# A nanobody on an SCP domain: reading the interface residue by residue

## The target surface and the starting pose

The surface covered here is a mostly nonpolar strand, flanked by helical segments and loops that supply positive charges and histidines. It belongs to an SCP domain-containing protein from a Verrucomicrobiales bacterium, and the binder is a nanobody. Nothing below was measured: structures came from a prediction model, and each effect was judged by comparing the modelled interfaces. Numbering runs sequentially along each chain shown.

Target sequence: MGDNDKIAAKENVPDDERKGIQEVNEWRLLLGLNALIIDSKLCDASRGHSEDMERHKFFAHESPLAGKKTPWDRAANEGTKASGENIFMGSTLPAAANKGWFYSPGHHKNMFKGSHKQIGLGRYGRHWTQMFG

Starting nanobody: EVQLVESGGGLVQPGGSLRLSCAASGRTSDIYQMGWFRQAPGQEREFVALIFRVVDFTDYSDSAKGRFTISRDNAKNTVYLQMNSLKPEDTGVYFCAAEVDDGRDKFYWGQGTQVTVSS

The predicted pose of the binder on its target:
Amino acid sequence: MGDNDKIAAKENVPDDERKGIQEVNEWRLLLGLNALIIDSKLCDASRGHSEDMERHKFFAHESPLAGKKTPWDRAANEGTKASGENIFMGSTLPAAANKGWFYSPGHHKNMFKGSHKQIGLGRYGRHWTQMFG
Amino acid sequence: EVQLVESGGGLVQPGGSLRLSCAASGRTSDIYQMGWFRQAPGQEREFVALIFRVVDFTDYSDSAKGRFTISRDNAKNTVYLQMNSLKPEDTGVYFCAAEVDDGRDKFYWGQGTQVTVSS
């Protein structure tokens, strides 16, 4: 928890994204799972996908943009690896995105998978992308 | 797949009210949120309101807060938008939307219903 605050400050992770990650970790710790470490490169990949979905008017894990098709491509483009992705549209609030995912079975399972070590979260407009590593 | 059908649009005077409905059909169990967007001529489609399917949560655009209320009837797979104190700037095509958790995470749109607020 405190290490993520230092990472977010050093890597210029926006406060709404940091708070969204903090909330997921609070839930994970209550469930007896490990806290996830912020990977700012996953945040960058996530924010980029959220921006692409907003600007290019699509909503999907697979991007129509060249070189960015899969979450794994987008993470690799930033120099990191992803093992999961959730997407959301409709609110600028990180808590709304997290609540939507929490009460959606497939998204919930992804958020609380025990093998995840890292997390990124990125917003553009009312789009959110959450990536795990 | 999910299909969405809007109804309830029409012509109304400023200060009036309308109630829009959106009926969902198909694989509705995969829907985790529904909402309303609107589009005036020559404008980008803009968010109006959302409601979660399972938990009580709603959110509104700044322009809708205090005037519009989104609600649901899960037994009918229907969401409603009660629009009060309508203004000419609320004129546009209102689209229902649904976000699904089906492995593809698609956002489905209705055909839209016209709302015209004019004196």
């Amino acid at each position: 928890m405190g290490d993520n605050d230092k990472i977010a400050a050093k890597e210029n992770v926006p406060d709404d994204e940091r708070k969204g990650i903090q909330e997921v970790n609070e839930w994970r710790l209550l469930l007896g799972l490990n806290a996830l470490i912020i990977d700012s490169k996953l945040c960058d990949a996530s924010r980029g996908h959220s921006e692409d979905m907003e600007r290019h008017k699509f909503f999907a894990h697979e991007s129509p943009l060249a070189g960015k098709k899969t979450p794994w491509d987008r993470a690799a483009n930033e120099g990191t690896k992803a093992s999961g992705e959730n997407i959301f549209m409709g609110s600028t609030l990180p808590a709304a995105a997290n609540k939507g995912w929490f009460y959606s079975p497939g998204h919930h399972k992804n958020m609380f998978k025990g093998s995840h070590k890292q997390i990124g979260l990125g917003r553009y407009g009312r789009h959110w992308t959450q990536m795990f590593g | 797949e999910v299909q969405l059908v809007e109804s309830g649009g029409g012509l109304v005077q400023p200060g009036g009210s309308l109630r829009l409905s959106c009926a969902a059909s198909g694989r509705t169990s995969d829907i985790y949120q529904m909402g309303w967007f609107r589009q005036a001529p020559g404008q980008e489609r803009e968010f109006v309101a959302l409601i979660f399917r399972v938990v009580d949560f709603t959110d509104y655009s700044d322009s809708a807060k205090g005037r519009f209320t989104i609600s649901r009837d899960n037994a009918k797979n229907t969401v409603y938008l009660q629009m009060n104190s309508l203004k000419p700037e609320d004129t546009g095509v209102y689209f229902c939307a649904a976000e699904v958790d089906d492995g593809r995470d698609k956002f489905y749109w209705g055909q839209g219903t016209q709302v015209t607020v004019s004196s």

On the target, the strand is Asn86 to Met89, with Phe88 and Met89 exposed. Beside it lie the helical residues Ala96, Lys99, Gly100 and Tyr103, then Ser104 and His107. Phe59 and His61 sit on one loop, and Arg126 on another. In the starting pose, binder CDR2 lay over the helix, CDR1 placed Tyr32 near Ser104 and His107, and CDR3 reached the Phe59 loop and the histidines. This was the first incumbent.

## CDR1 beside the strand and helix

The first variant combined Y32W, V55I, D101E and K106N. In this model, the set appeared to leave the binder worse at binding the target, so the incumbent stayed. Tyr32 had hydrogen-bonded to the backbone of Ile87; Trp32 lost that bond, though it still packed on Ser104 and His107. Glu101 kept a bond to Ser104 but lost Asp101's bond to the Gly106 backbone. Ile55 packed as Val55 had, and residue 106 had little contact either way. The lost polar contacts may have mattered, but the four substitutions can't be separated.

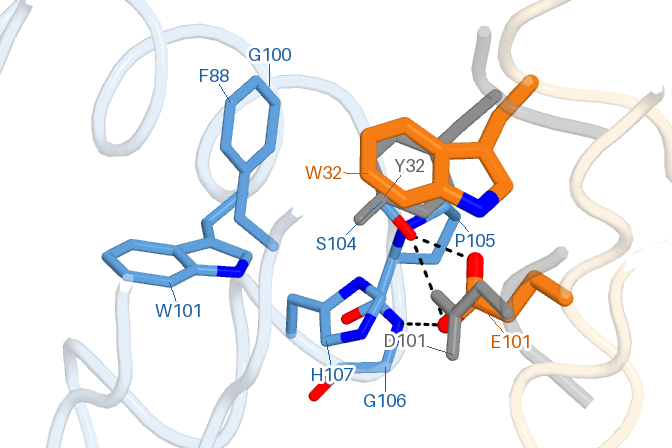
Close-up of Y32W and D101E near target residues Phe88, Gly100, Ser104 and His107, with the old side chains gray, the new ones orange and the target's residues blue. Each close-up shows one of several predicted models, with close polar atoms joined by dashes; the description keeps to bonds found in a majority of the models.

Next came Q33A alone. The likely effect was that binding got stronger, and this variant became the incumbent. Gln33 had hydrogen-bonded to the backbone of Met89, whereas Ala33 made no steady contact. The contact list doesn't explain a gain from a lost bond. One possible reason is that a small nonpolar side chain avoids the cost of burying a polar amide.

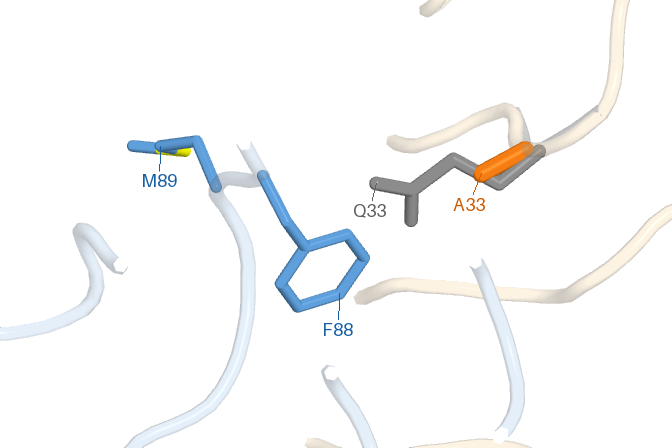
Close-up of Q33A beside target residues Phe88 and Met89.

The next variant was Y32R. Against the incumbent, it was predicted to leave a far poorer binder, and it was dropped. Tyr32 had bonded to the Ile87 backbone and packed on Gly100, Ser104 and His107. With Arg32 the model couldn't settle on a trustworthy pose, so there are no new contacts to read. Plausibly, a long charged chain was a poor replacement for an aromatic one here.

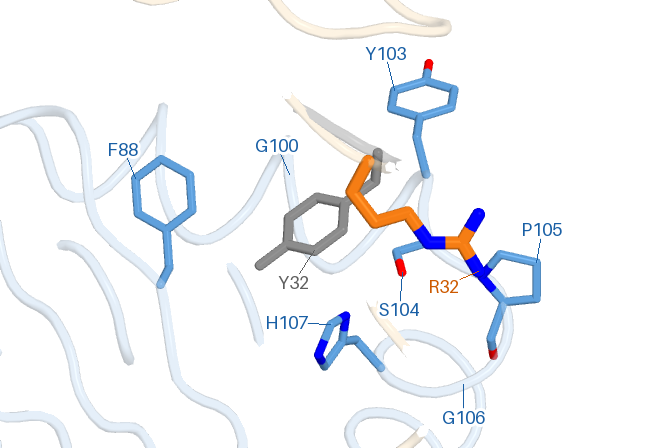
Close-up of Y32R, laid onto the earlier design's pose, near target residues Phe88, Gly100, Ser104 and His107.

## CDR2 and CDR3 across the helix and the Phe59 loop

V55A, D101L, R104Y and K106R were then tried together. In this model, they appeared to leave the binder much worse at binding the target, and the incumbent stayed. The placement was too uncertain to interpret. What was at stake is clearer: Asp101 had bonded to Ser104 and the Gly106 backbone, and leucine can't replace those side-chain bonds. That may have contributed, but no single substitution can be blamed.

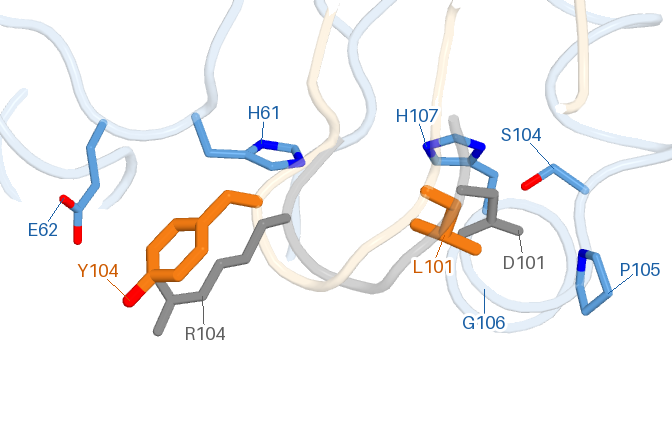
Close-up of D101L and R104Y near target residues His61, Ser104, Gly106 and His107.

The pair E99Q and F107L followed. Binding was likely to get stronger, and the pair was carried forward. Gln99 kept Glu99's hydrogen bond to the Met89 backbone and its packing on Met89, while its other packing contact moved from Phe88 to Phe59. Leu107 packed on both Phe59 and Met89, where Phe107 had touched only Phe59. A neutral side chain may suit this nonpolar patch better than a charged one, though the pair doesn't show which change helped.

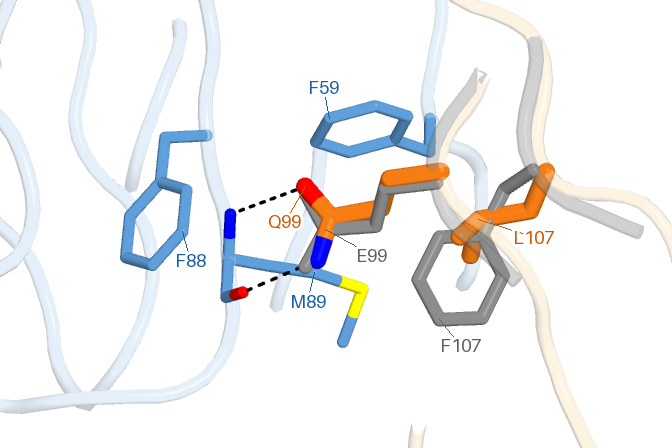
Close-up of E99Q and F107L near target residues Phe59, Phe88 and Met89.

F52L, V54A, V55A and R104K came next, as one variant. Against the incumbent, they were predicted to make a better binder, and all four were kept. Leu52 held the same three contacts as Phe52: Phe88, Lys99 and Gly100. Ala54 still packed on Tyr103, as did Ala55, which gave up Lys99. Residue 104 stayed peripheral. Elsewhere, Asp105 gained a bond to the Ile87 backbone while Asp101 lost its bonds to Ser104 and Gly106. These mixed changes don't clearly account for the gain, or say which substitution drove it.

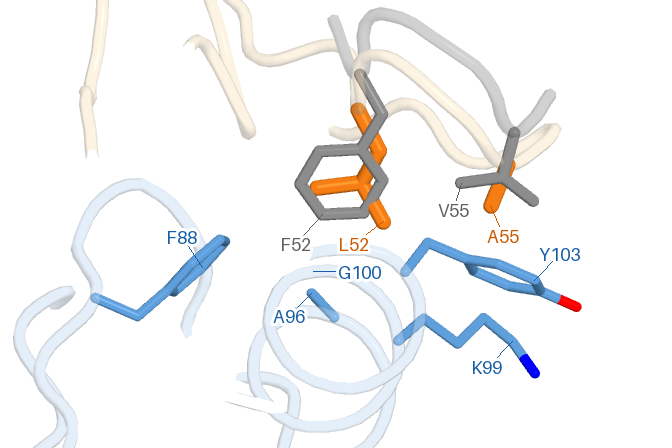
Close-up of F52L and V55A over target residues Phe88, Lys99, Gly100 and Tyr103.

## Tyr32 and the nonpolar centre

Y32R returned on this newer background, paired with K106R. In this model, the two appeared to leave the binder far worse at binding the target, so neither was kept. Arg32 did keep a bond to the Ile87 backbone and gained one to His107, but it lost the packing on Phe88 and Ser104. Residue 106 merely grazed Phe59 before and after. The lost aromatic packing may have outweighed the new bond.

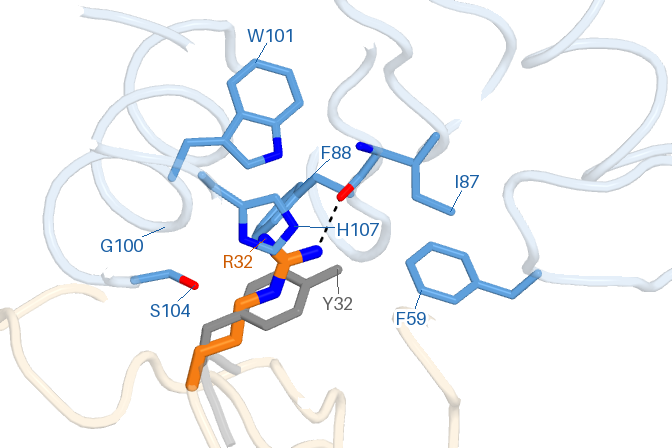
Close-up of Y32R near target residues Ile87, Phe88, Ser104 and His107.

L52D and L107E were tested together. The likely effect was that binding got much weaker, and the incumbent stood. Asp52 kept only Lys99, losing Phe88 and Gly100; Glu107 kept Phe59 but lost Met89. The salt bridge between binder Asp59 and target Arg126 also disappeared. Acidic side chains probably fit poorly where leucines had met nonpolar residues, although the two sites weren't separated.

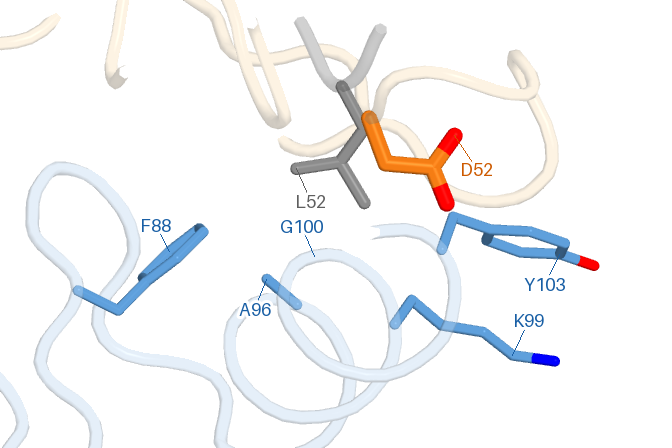
Close-up of L52D over target residues Phe88, Lys99, Gly100 and Tyr103.

L50V was a lone substitution. Against the incumbent, it was predicted to leave the binder about the same, and it wasn't adopted. Val50 still packed on Gly90 but no longer on Phe88. Asp101 regained its bonds to Ser104 and the Gly106 backbone, while Leu107 lost Met89. Trading one modest nonpolar side chain for another probably changed little overall.

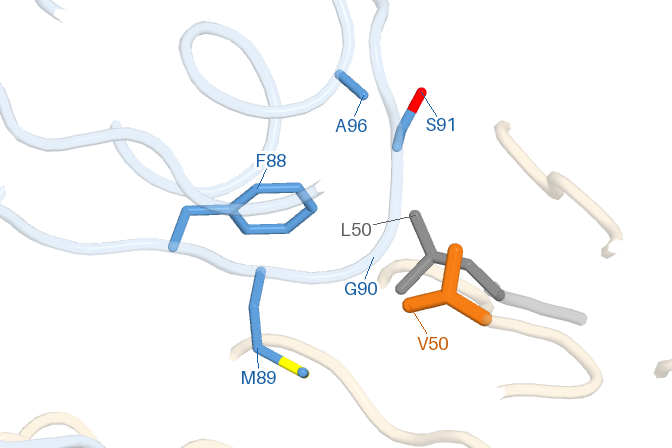
Close-up of L50V near target residues Phe88, Met89, Gly90 and Ser91.

Y32Q, L50I, L52I and L107Y were combined next. In this model, the set appeared to leave the binder far worse at binding the target, and it was dropped. Ile50 and Tyr107 kept the contacts of the leucines they replaced, and Ile52 exchanged Lys99 for Ala96. Gln32 changed most, keeping only Ser104 and losing the Ile87 bond, Phe88 and His107. Losing the aromatic ring is a plausible cause, but not an isolated one.

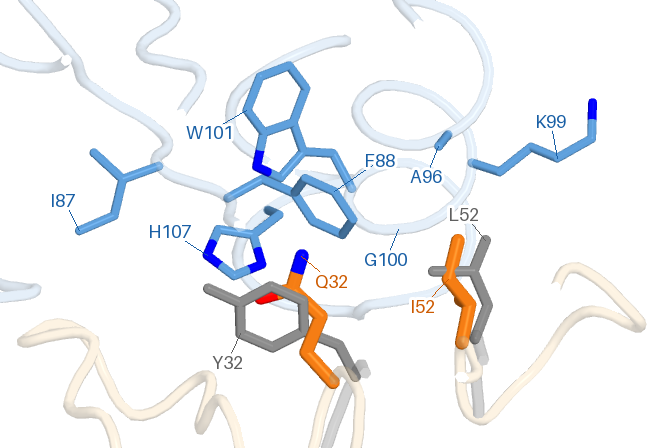
Close-up of Y32Q and L52I near target residues Ile87, Phe88, Gly100 and His107.

L107M was tried alone. Binding was likely to get neither stronger nor weaker, and the incumbent stayed. Met107 packed on Phe59 and Met89 just as Leu107 had, and Asp101 regained its bonds to Ser104 and Gly106. Both side chains are flexible and nonpolar, which may be why they looked interchangeable.

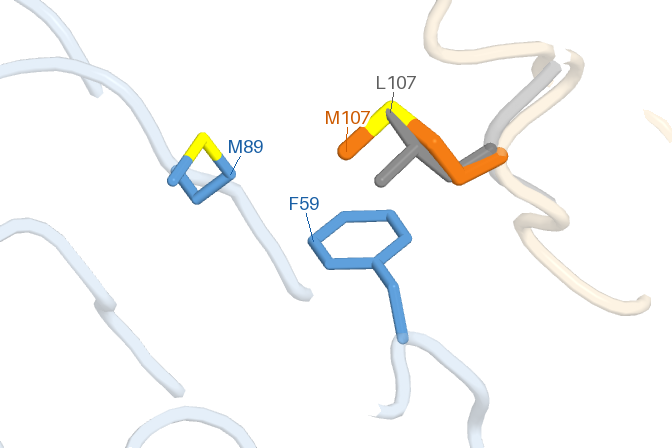
Close-up of L107M beside target residues Phe59 and Met89.

## Asp105, Tyr32 and the histidines

The next variant paired L50K with D105E. Against the incumbent, it was predicted to be a far poorer binder, and it was rejected. Lys50 kept its packing and even gained a bond to the Met89 backbone. Glu105 kept its bond to His107 but lost those to His61 and the Ile87 backbone, and Gln99 lost its Met89 bond. The extra length of glutamate may have disturbed a close fit, though Lys50 could also be responsible.

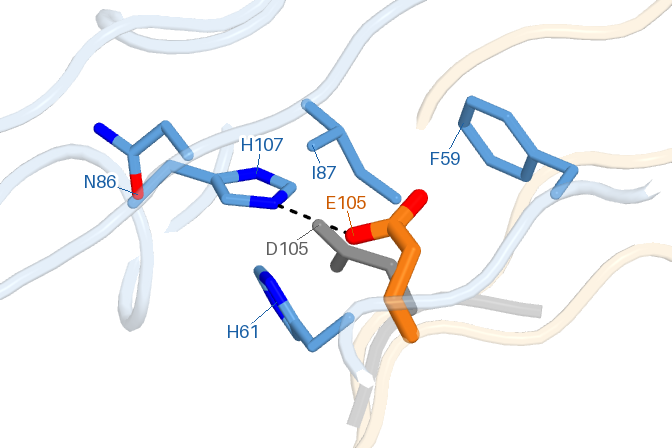
Close-up of D105E near target residues Phe59, His61, Ile87 and His107.

Y32R was then made alone on the current background. In this model, it appeared to leave the binder far worse at binding the target, and the incumbent held. Arg32 bonded to and packed on Ser104, but lost the Ile87 bond, Phe88 and His107. Asp105 lost its own Ile87 bond too. With nothing else changed, the predicted loss belongs to this substitution, probably because a charged chain can't replace the aromatic packing.

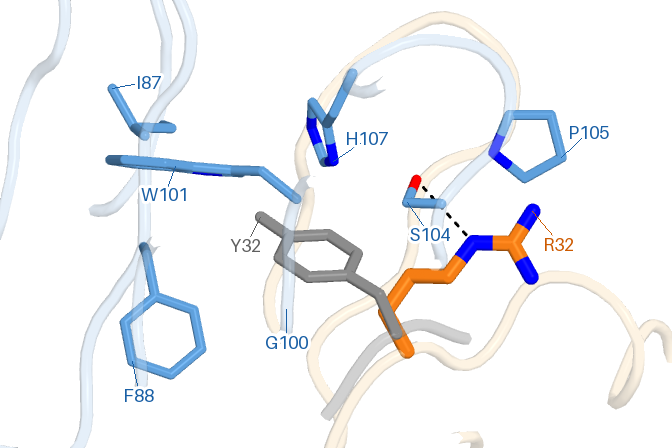
Close-up of Y32R near target residues Ile87, Phe88, Ser104 and His107.

Y32Q, L52Y, A54F and D105Q formed the next variant. Binding was likely to get much weaker, and none of the four was kept. The modelled pose wasn't reliable enough to read new contacts. The substitutions removed Tyr32's ring and Asp105's negative charge, and put bulky rings at two CDR2 sites facing the helix. Any of these might have hurt; the variant can't say which.

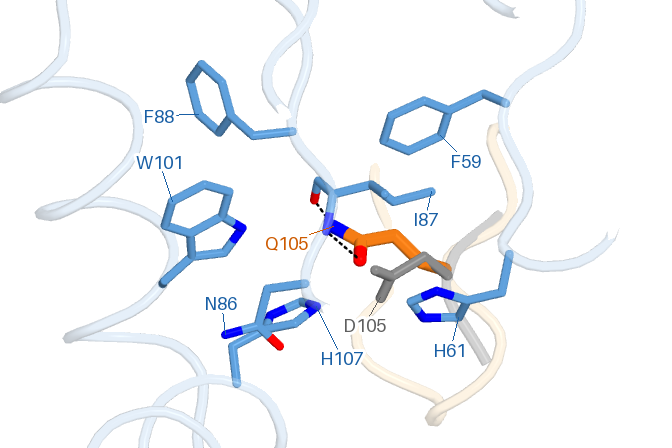
Close-up of D105Q near target residues His61, Ile87 and His107.

Y32I and Q99W were paired. Against the incumbent, they were predicted to give a far poorer binder, and the incumbent stayed. Trp99 kept every contact Gln99 had made. Ile32 kept only Ser104, and Asp105 again lost its Ile87 bond. Isoleucine is nonpolar but has neither a ring nor a hydroxyl, which may be why it fell short, although Trp99's bulk isn't ruled out.

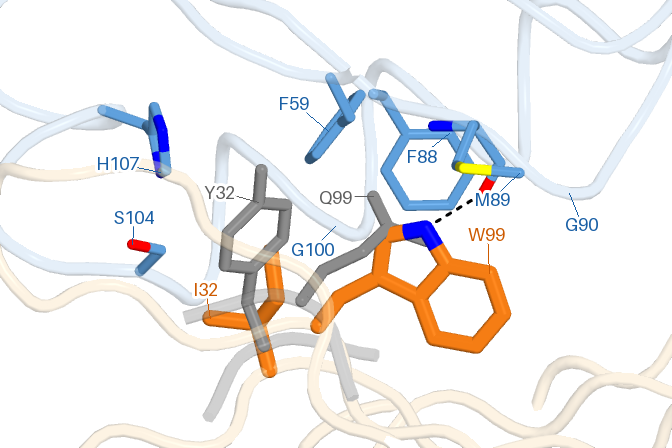
Close-up of Y32I and Q99W near target residues Phe59, Phe88, Met89 and Ser104.

## The CDR2 floor and the outer edge

A33P, L50I, A54V and K106N were made together. In this model, they appeared to leave the binder worse at binding the target, and they weren't adopted. Pro33 packed on Phe88, Ile50 and Val54 kept their predecessors' contacts, and Asn106 lost a marginal touch on Phe59. Asp101 gained bonds while Asp105 lost the one to Ile87. The contacts don't settle the cause; proline's rigidity is one possibility.

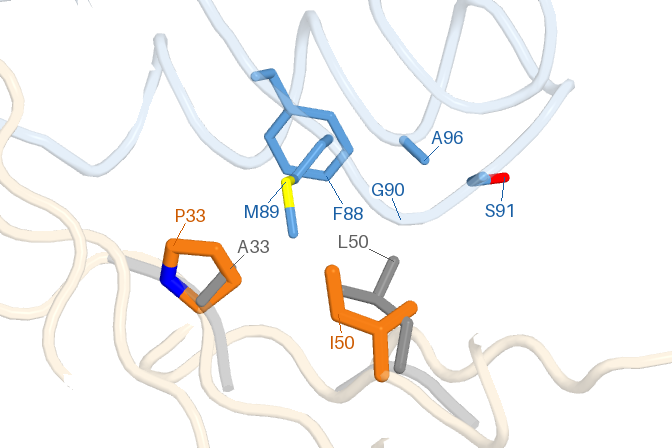
Close-up of L50I and A33P near target residues Phe88, Met89 and Gly90.

F57V, K104Y, D105L and L107F came as a set. Binding was likely to get much weaker, and the incumbent stayed. Leu105 still packed on His61 and Ile87 but lost all of Asp105's hydrogen bonds. Val57 lost Leu93, and Phe107 lost Met89. Replacing an acid that faced two histidines with a nonpolar side chain is a likely contributor, not a proven one.

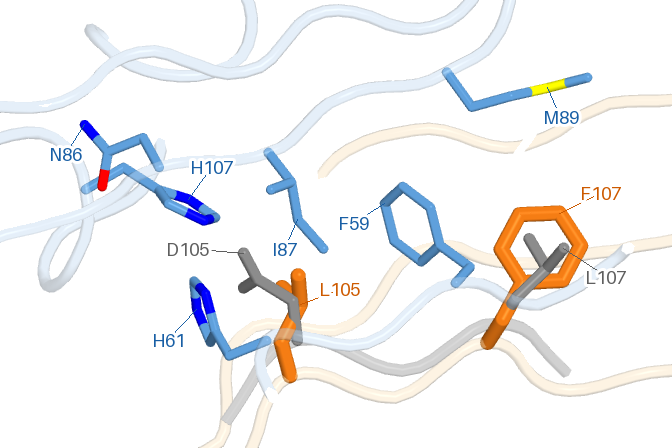
Close-up of D105L and L107F near target residues Phe59, His61, Ile87 and Met89.

L50Y and D59L were the last pair. Against the incumbent, they were predicted to leave a far poorer binder, and they were dropped. No dependable pose emerged. Asp59 had bonded to Ser91 and formed a salt bridge with Arg126, neither of which leucine can do. That loss may explain much of the result, but the bulkier Tyr50 was changed alongside it.

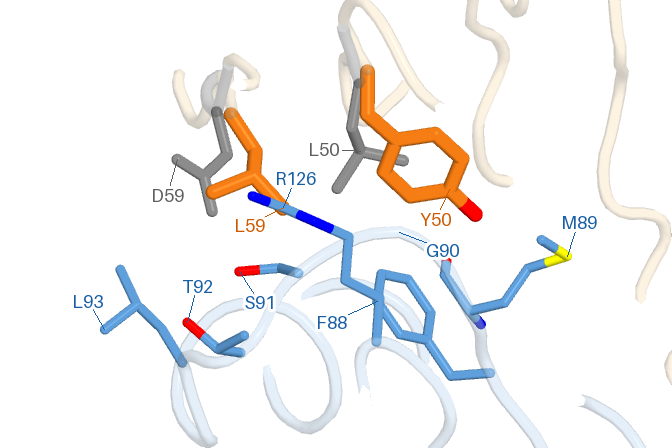
Close-up of D59L and L50Y, laid onto the earlier design's pose, near target residues Phe88, Gly90, Ser91 and Arg126.

## The design that came out ahead

The overall best was the variant that brought in F52L, V54A, V55A and R104K on top of Q33A, E99Q and F107L. It was predicted to be far better than the starting nanobody.

Final nanobody: EVQLVESGGGLVQPGGSLRLSCAASGRTSDIYAMGWFRQAPGQEREFVALILRAADFTDYSDSAKGRFTISRDNAKNTVYLQMNSLKPEDTGVYFCAAQVDDGKDKLYWGQGTQVTVSS

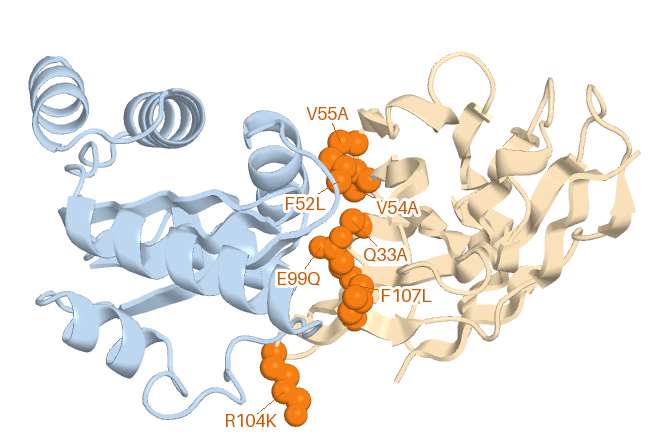
The whole final complex, with the target pale blue, the binder pale orange and the side chains that differ from the start shown as orange spheres.

## What this target wants from a binder

The predictions favor tyrosine at 32, bonded to the Ile87 backbone and packed on Phe88, Ser104 and His107. Arginine there was predicted to be much worse even alone; tryptophan, glutamine and isoleucine appeared only in losing combinations. At 33, small alanine beat glutamine.

Over the strand and helix, they favor modest nonpolar side chains: leucine or valine at 50, leucine at 52, and alanine at 54 and 55, though the CDR2 gains came as a group. At 107, leucine and methionine looked equivalent. Acids at 52 and 107 are best avoided, with the caveat that they were tested together.

Aspartate at 105 suits the two histidines and the Ile87 backbone, and aspartate at 59 suits Ser91 and Arg126. Every replacement at either site came in a much weaker variant, always with other changes. Neutral glutamine at 99 kept the Met89 bond and arrived with a gain. Asp101's bonds to Ser104 and Gly106 came and went without tracking the outcome, so they are a poor guide on their own.